# Swapping side chains on a minibinder against PhoU

Our target is the phosphate signaling complex protein PhoU, from Burkholderiaceae.

Target sequence: MSDKHILRKFDADLKLLSSRLLEMGGLVESQIARALEAMNTFDLPLVEQVLEGERRLNAMEIEIDEEVCNIIARRQPAARDLRLLMAASKCISNLERAGDEARKIAKRTSRIALETNARSINIAEIKVSGEMAIHILRRALDAFARMDTVAAAQIIKDDEAIDNEFRAFVRKLVTYMMEDPRTISVG

Starting binder: NKIEEELERLLEELDREAEKYERMLKRVRRREEEIEEEEEEGEEKEIRLIILVIMILILRIYAVQIKLYAIEIILRLRELIREEEKQ

Every structure and binding outcome we discuss is a computational prediction, not a measurement.

## Trial 1

We begin with A18->K/V53->T/I66->L/Y69->H. In the binder's first helix, A18 grazes the target's F166. In its second, V53 meets the target's A140, I155 and I156, I66 meets F169, and Y69 meets R108.

The predicted effect is weaker binding, so the starting binder remains the working design. Lysine and leucine both reach F166, histidine keeps R108, and threonine loses A140. A hydroxyl may suit that greasy patch poorly, but we cannot single it out here.

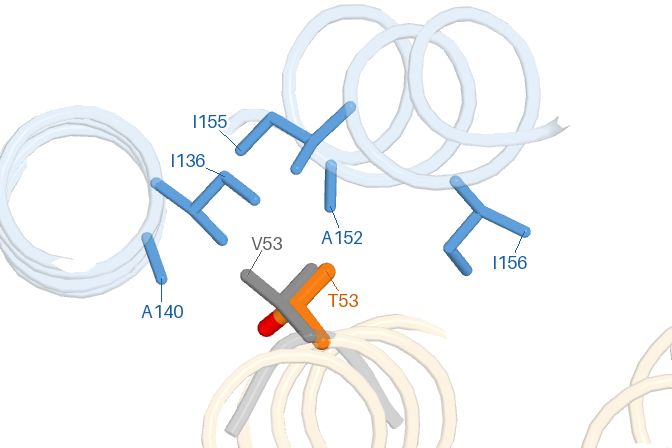
V53->T near A140, I155 and I156, with the old side chain gray, the new one orange and target residues blue. The close-ups each come from a single predicted structure, whose polar contacts are dashed; the description keeps to bonds found in a majority of the models.

## Trial 2

Next is E72->D, in the second helix, where glutamate forms salt bridges with the target's R108 and R111.

We get no predicted change, and keep the working design. The shorter aspartate retains R108, loses R111 and sits near the like-charged E115. Apparently the bridge to R111 is dispensable.

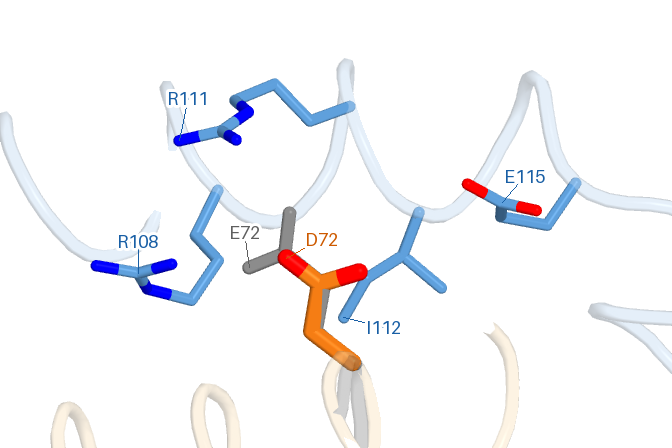
E72->D beside the target's R108, R111, I112 and E115.

## Trial 3

Now take R60->Y/I61->Y/L68->V/L77->I, all in the second helix. R60 pairs with the target's D159 and E165, I61 touches I32, A98 and E101, and L68 touches M39, I105, R108 and I112. L77 has no lasting partner.

With these applied, predicted binding is roughly maintained, and we adopt none. But the binder sits differently: Y60 hydrogen-bonds to the target's D163, I77 finds L84 and M147, and Y61 and V68 disengage. That tells us little about the original pose.

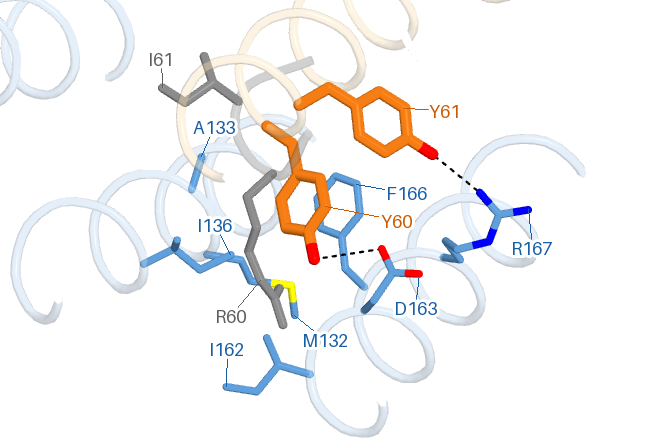
R60->Y/I61->Y with the target's A133, I136, D163 and F166.

## Trial 4

Consider L68->I alone, at the leucine lying against the target's M39, I105, R108 and I112.

Binding is expected to get neither stronger nor weaker, so leucine stays. Isoleucine trades I112 for I126, suggesting that either shape fills this largely hydrophobic site.

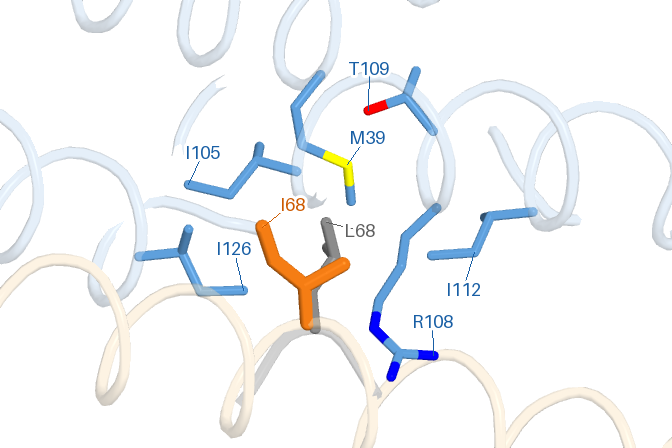
L68->I among the target's M39, I105, R108, I112 and I126.

## Trial 5

Here we try R29->K/L49->F/I54->A/E72->D. R29, in the first helix, pairs with the target's D163. In the second, L49 touches T149 and A152, I54 touches N94 and L95, and E72 bridges R108 and R111.

This is a large predicted regression from the working design. Lysine loses the salt bridge and alanine loses L95, although phenylalanine adds A153 and I156. Aspartate again drops R111 but was neutral alone, so suspicion falls on the other swaps.

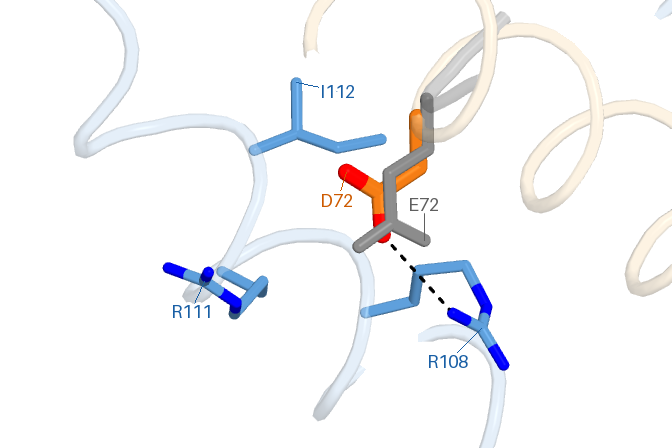
E72->D near the target's R108, R111 and I112.

## Trial 6

Our next swap is L57->W. This leucine, midway along the second helix, nestles among the target's I32, A98, A133 and L137.

With tryptophan there, predicted binding is sharply reduced, and we keep leucine. The ring reaches V28 and hydrogen-bonds to the backbone of A133, but is probably too bulky for the pocket. Extra contacts need not mean a better fit.

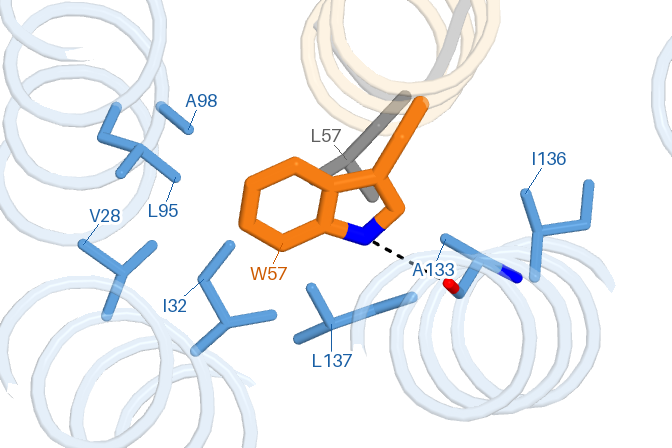
L57->W among the target's V28, I32, A98, A133 and L137.

## Trial 7

We turn to E32->I, in the first helix, where glutamate rests against the target's I156.

The computed effect is weaker binding, so glutamate stays. Isoleucine touches the same residue. Small shifts appear elsewhere, but the contacts offer no clear explanation.

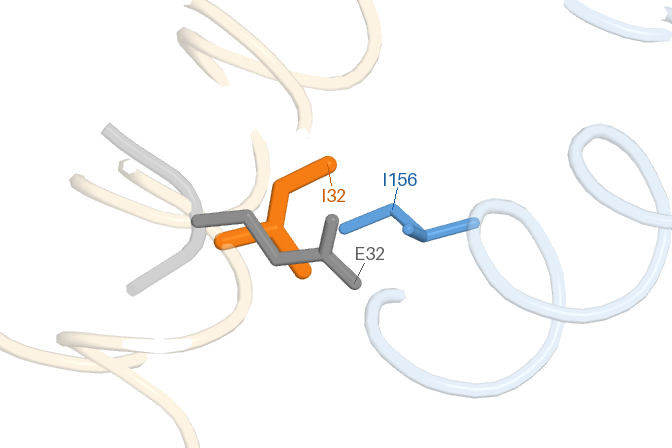
E32->I beside the target's I156.

## Trial 8

Now comes L49->H/M55->I/K67->F/I71->Q, all in the second helix. L49 touches the target's T149 and A152, and M55 brushes N94. K67 bridges E125 and E165 and hydrogen-bonds to S129, while I71 meets I121, I126 and V186.

The set is a predicted step back from the working design. Histidine touches only A153, and I55 still brushes N94. Phenylalanine exchanges lysine's polar bonds for contact with F166 and F169, and glutamine keeps only I121. Lost charge pairing and lost hydrophobic contact could both contribute.

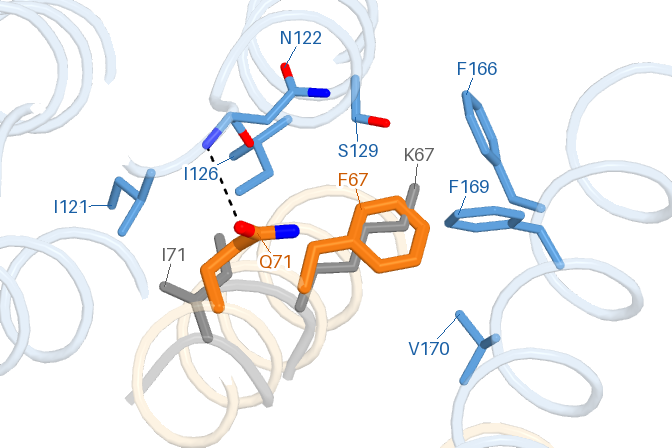
K67->F/I71->Q near the target's I121, I126, S129, F166 and F169.

## Trial 9

Take L75->S, late in the second helix, where leucine touches the target's E115 and I121.

With serine in place, binding is predicted to be maintained, and the working design stands. Serine touches T116 instead. This edge of the interface seems not to need a large hydrophobe.

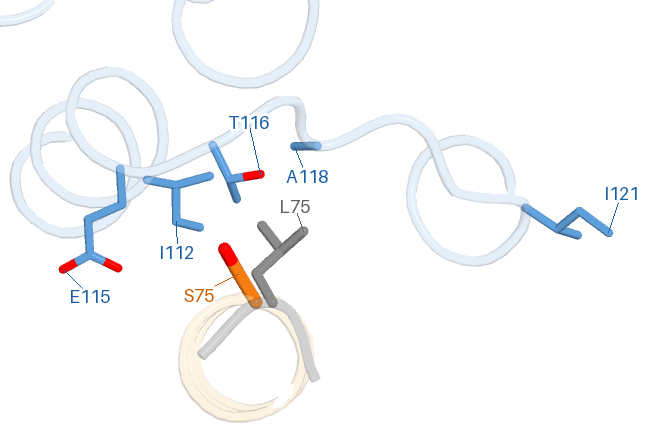
L75->S near the target's E115, T116 and I121.

## Trial 10

We return to V53->T, now alone, at the valine facing the target's A140, I155 and I156.

Binding is expected to get weaker, so valine stays. Threonine again loses A140. The two side chains are similar in shape, so the likely cost is placing a hydroxyl in nonpolar surroundings. That may also account for part of trial 1.

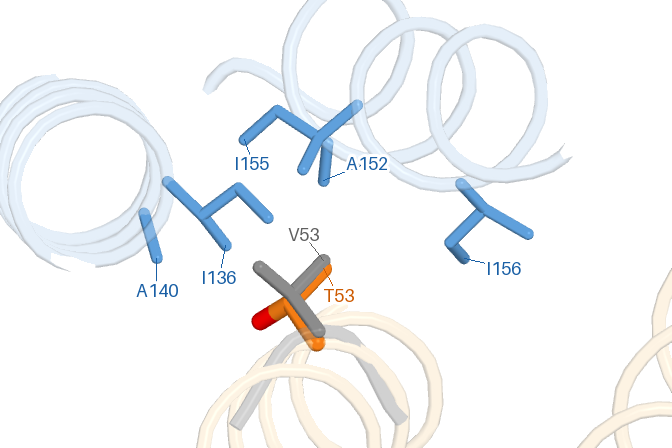
V53->T facing the target's A140, I155 and I156.

## Trial 11

Next is E46->F, early in the second helix, where glutamate lies against the target's M147 and T149.

This is a predicted improvement, and it becomes the working design. Phenylalanine keeps both partners and adds A143, F144 and D148. The ring probably covers this largely nonpolar patch better than a charged side chain can.

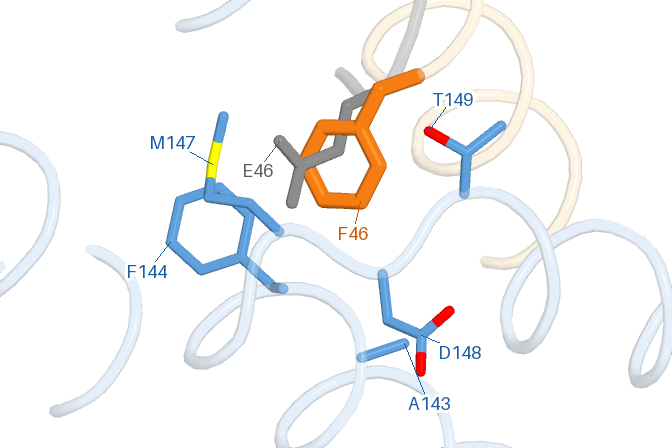
E46->F against the target's A143, F144, M147, D148 and T149.

## Trial 12

On that background we try Y21->M/E36->A/V64->I/L75->M. In the first helix, Y21 touches the target's F166 and E36 pairs with K157. In the second, V64 meets I105 and S129, and L75 meets E115, A118 and I121.

With these applied, predicted binding holds about level, and none is kept. M21 retains F166, alanine loses the salt bridge, I64 adds the target's L36 and I126, and M75 touches I112 and I121. Gains and losses may cancel.

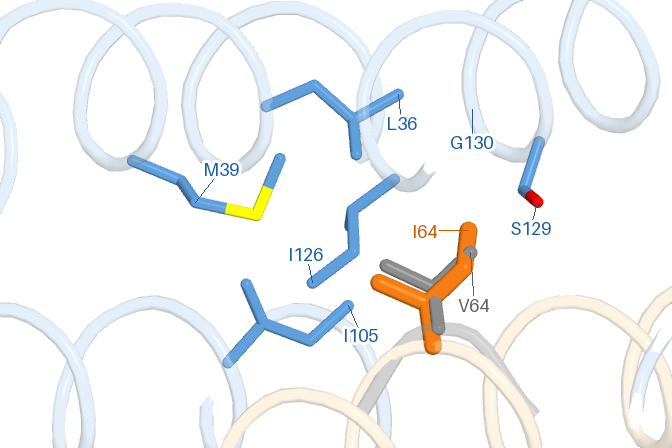
V64->I among the target's L36, I105, I126 and S129.

## Trial 13

Now consider G42->H/I54->L/I58->V/Y69->H, along the second helix. G42 grazes the target's T149, I54 touches C91, N94 and L95, I58 touches N94, R97 and A98, and Y69 touches R108.

The predicted effect is stronger binding, and all four swaps enter the working design. Leucine gives up N94, while the others keep their partners. A subtly better fit is plausible, but the contacts do not explain the gain, and no swap can claim it alone.

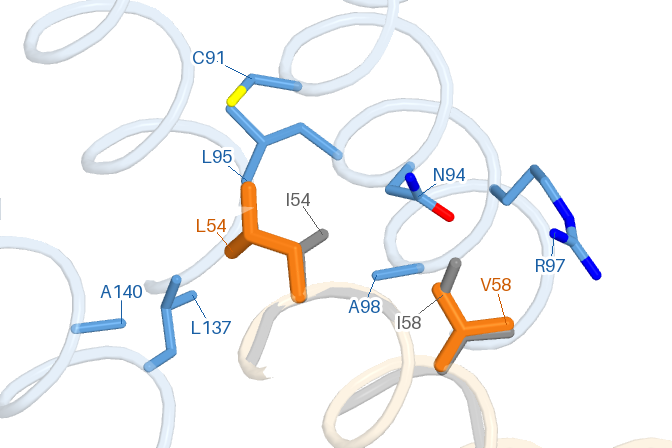
I54->L/I58->V beside the target's C91, N94, L95, R97 and A98.

## Trial 14

Here we have M24->V/M55->K/R60->E/A63->V. M24, in the first helix, brushes the target's R97. In the second, M55 brushes N94, R60 now bridges D159 and D163, and A63 touches F166.

This is a predicted regression from the working design. V24 loses contact, while K55 and V63 keep their neighbors. Glutamate forfeits the salt bridges and sits near the negative D159, making repulsion a reasonable suspect.

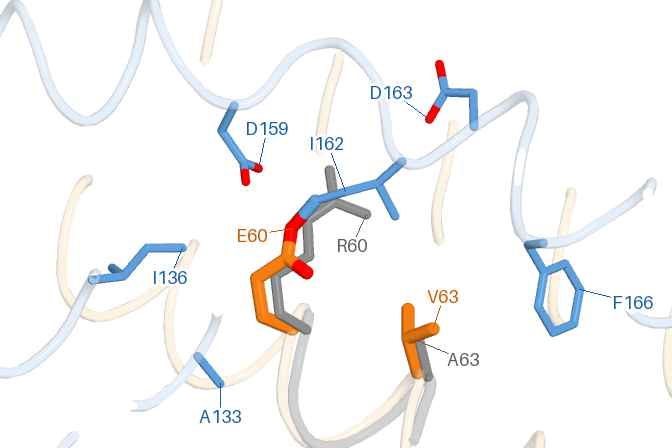
R60->E/A63->V near the target's D159, I162, D163 and F166.

## Trial 15

Next come L49->F/V58->I/K67->P/L75->I, in the second helix. L49 touches the target's A153 and I156, V58 touches N94, R97 and A98, K67 bonds with E125, E165 and S129, and L75 meets E115, A118 and I121.

With these applied, modelled binding is reduced, so we keep the working design. Phenylalanine adds T149, I58 keeps the same partners, and I75 loses A118. Proline removes lysine's polar bonds and may also strain the helix.

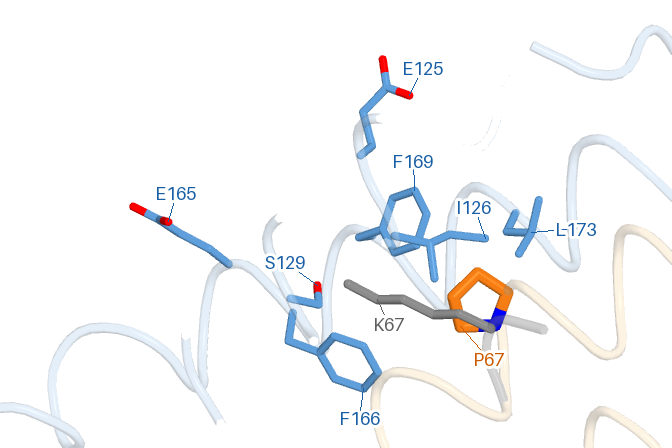
K67->P near the target's E125, I126, S129, E165 and F169.

## Trial 16

We move to M24->S/L25->A/R60->G/I74->L. In the first helix, M24 skims the target's R97 and L25 touches D163. In the second, R60 bridges D159 and D163, and I74 meets L173.

The expected effect is much weaker binding, and nothing carries forward. Serine and alanine largely withdraw, and leucine shifts to M177 and I184. Glycine erases the salt bridges and tends to destabilize helices, though the swaps may share the cost.

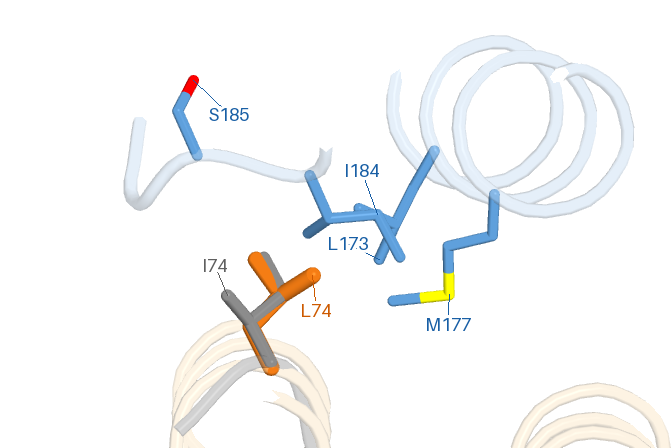
I74->L near the target's L173, M177 and I184.

## Trial 17

Now take Y21->F/L54->I/L57->A/K67->Q. Y21, in the first helix, touches the target's F166. In the second, L54 meets C91 and L95, L57 meets A98, A133 and L137, and K67 bonds with E125, E165 and S129.

The set is a predicted step down, so the working design stands. Phenylalanine adds I162 and isoleucine regains N94, but alanine keeps only L137 and glutamine loses the polar bonds. An underfilled pocket and a missing charge are both plausible causes.

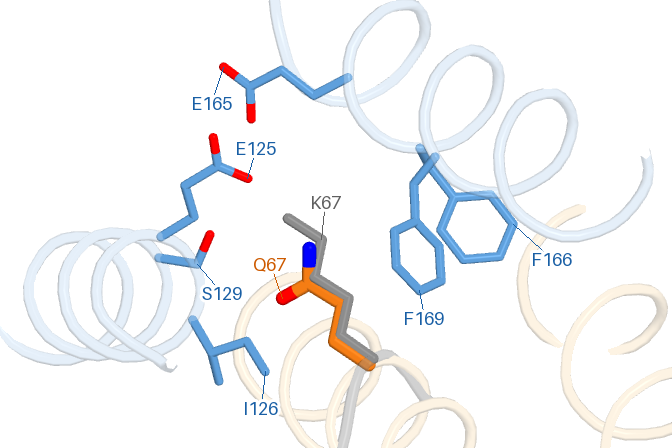
K67->Q near the target's E125, I126, S129, E165 and F169.

## Trial 18

Consider I3->E, at the start of the first helix, where isoleucine has no lasting contact with the target.

With glutamate there, predicted binding is about the same, and we keep isoleucine. The new side chain finds no partner either, which probably explains the indifference.

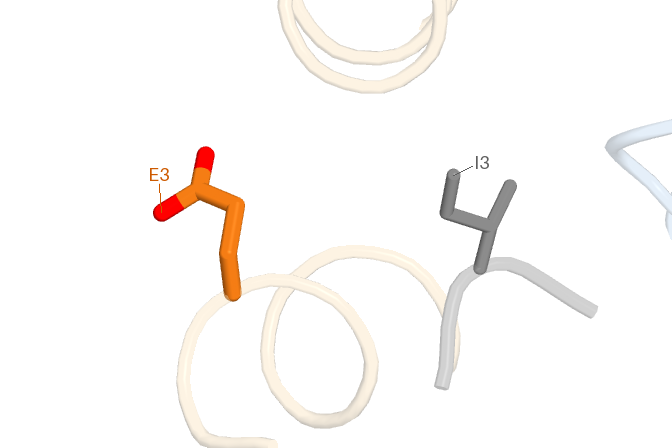
I3->E, with the old binder laid onto the new pose and no target residue close enough to draw.

## What PhoU wants from a binder

The best design comes from trial 13 and carries G42->H/E46->F/I54->L/I58->V/Y69->H. It is predicted to bind far better than the starting binder, with a confidently modelled interface.

Final binder: NKIEEELERLLEELDREAEKYERMLKRVRRREEEIEEEEEEHEEKFIRLIILVLMILVLRIYAVQIKLHAIEIILRLRELIREEEKQ

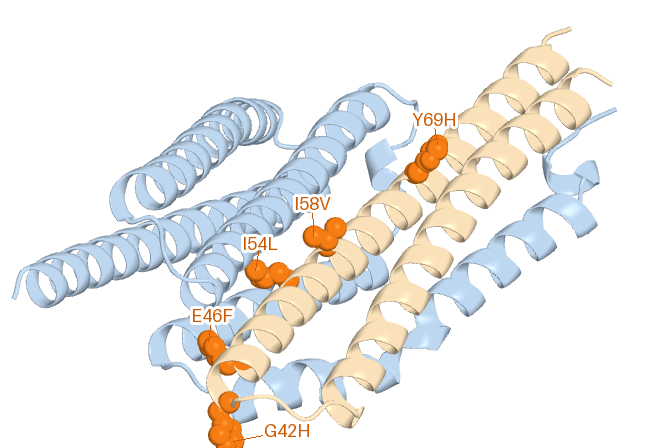
The whole final complex, with the target pale blue, the binder pale orange and side chains that differ from the start as orange spheres.

The binder's second helix carries most of the interface. The predictions favor an aromatic ring at 46, against the target's F144 and M147, a nonpolar valine at 53, and a medium-sized leucine at 57. They also favor L54 and V58, though only as part of a set with H42 and H69.

In this pose, the predictions lean toward positive charges at binder positions 60 and 67, facing the target's D159 and D163, and E125 and E165, respectively. That evidence comes from combined swaps. Positions 68, 72 and 75 allow some latitude.

The predictions argue against tryptophan at 57, threonine at 53 and isoleucine at 32, and more tentatively against alanine at 54 or 57, an acid at 60, and glycine or proline in the middle of the binding helix.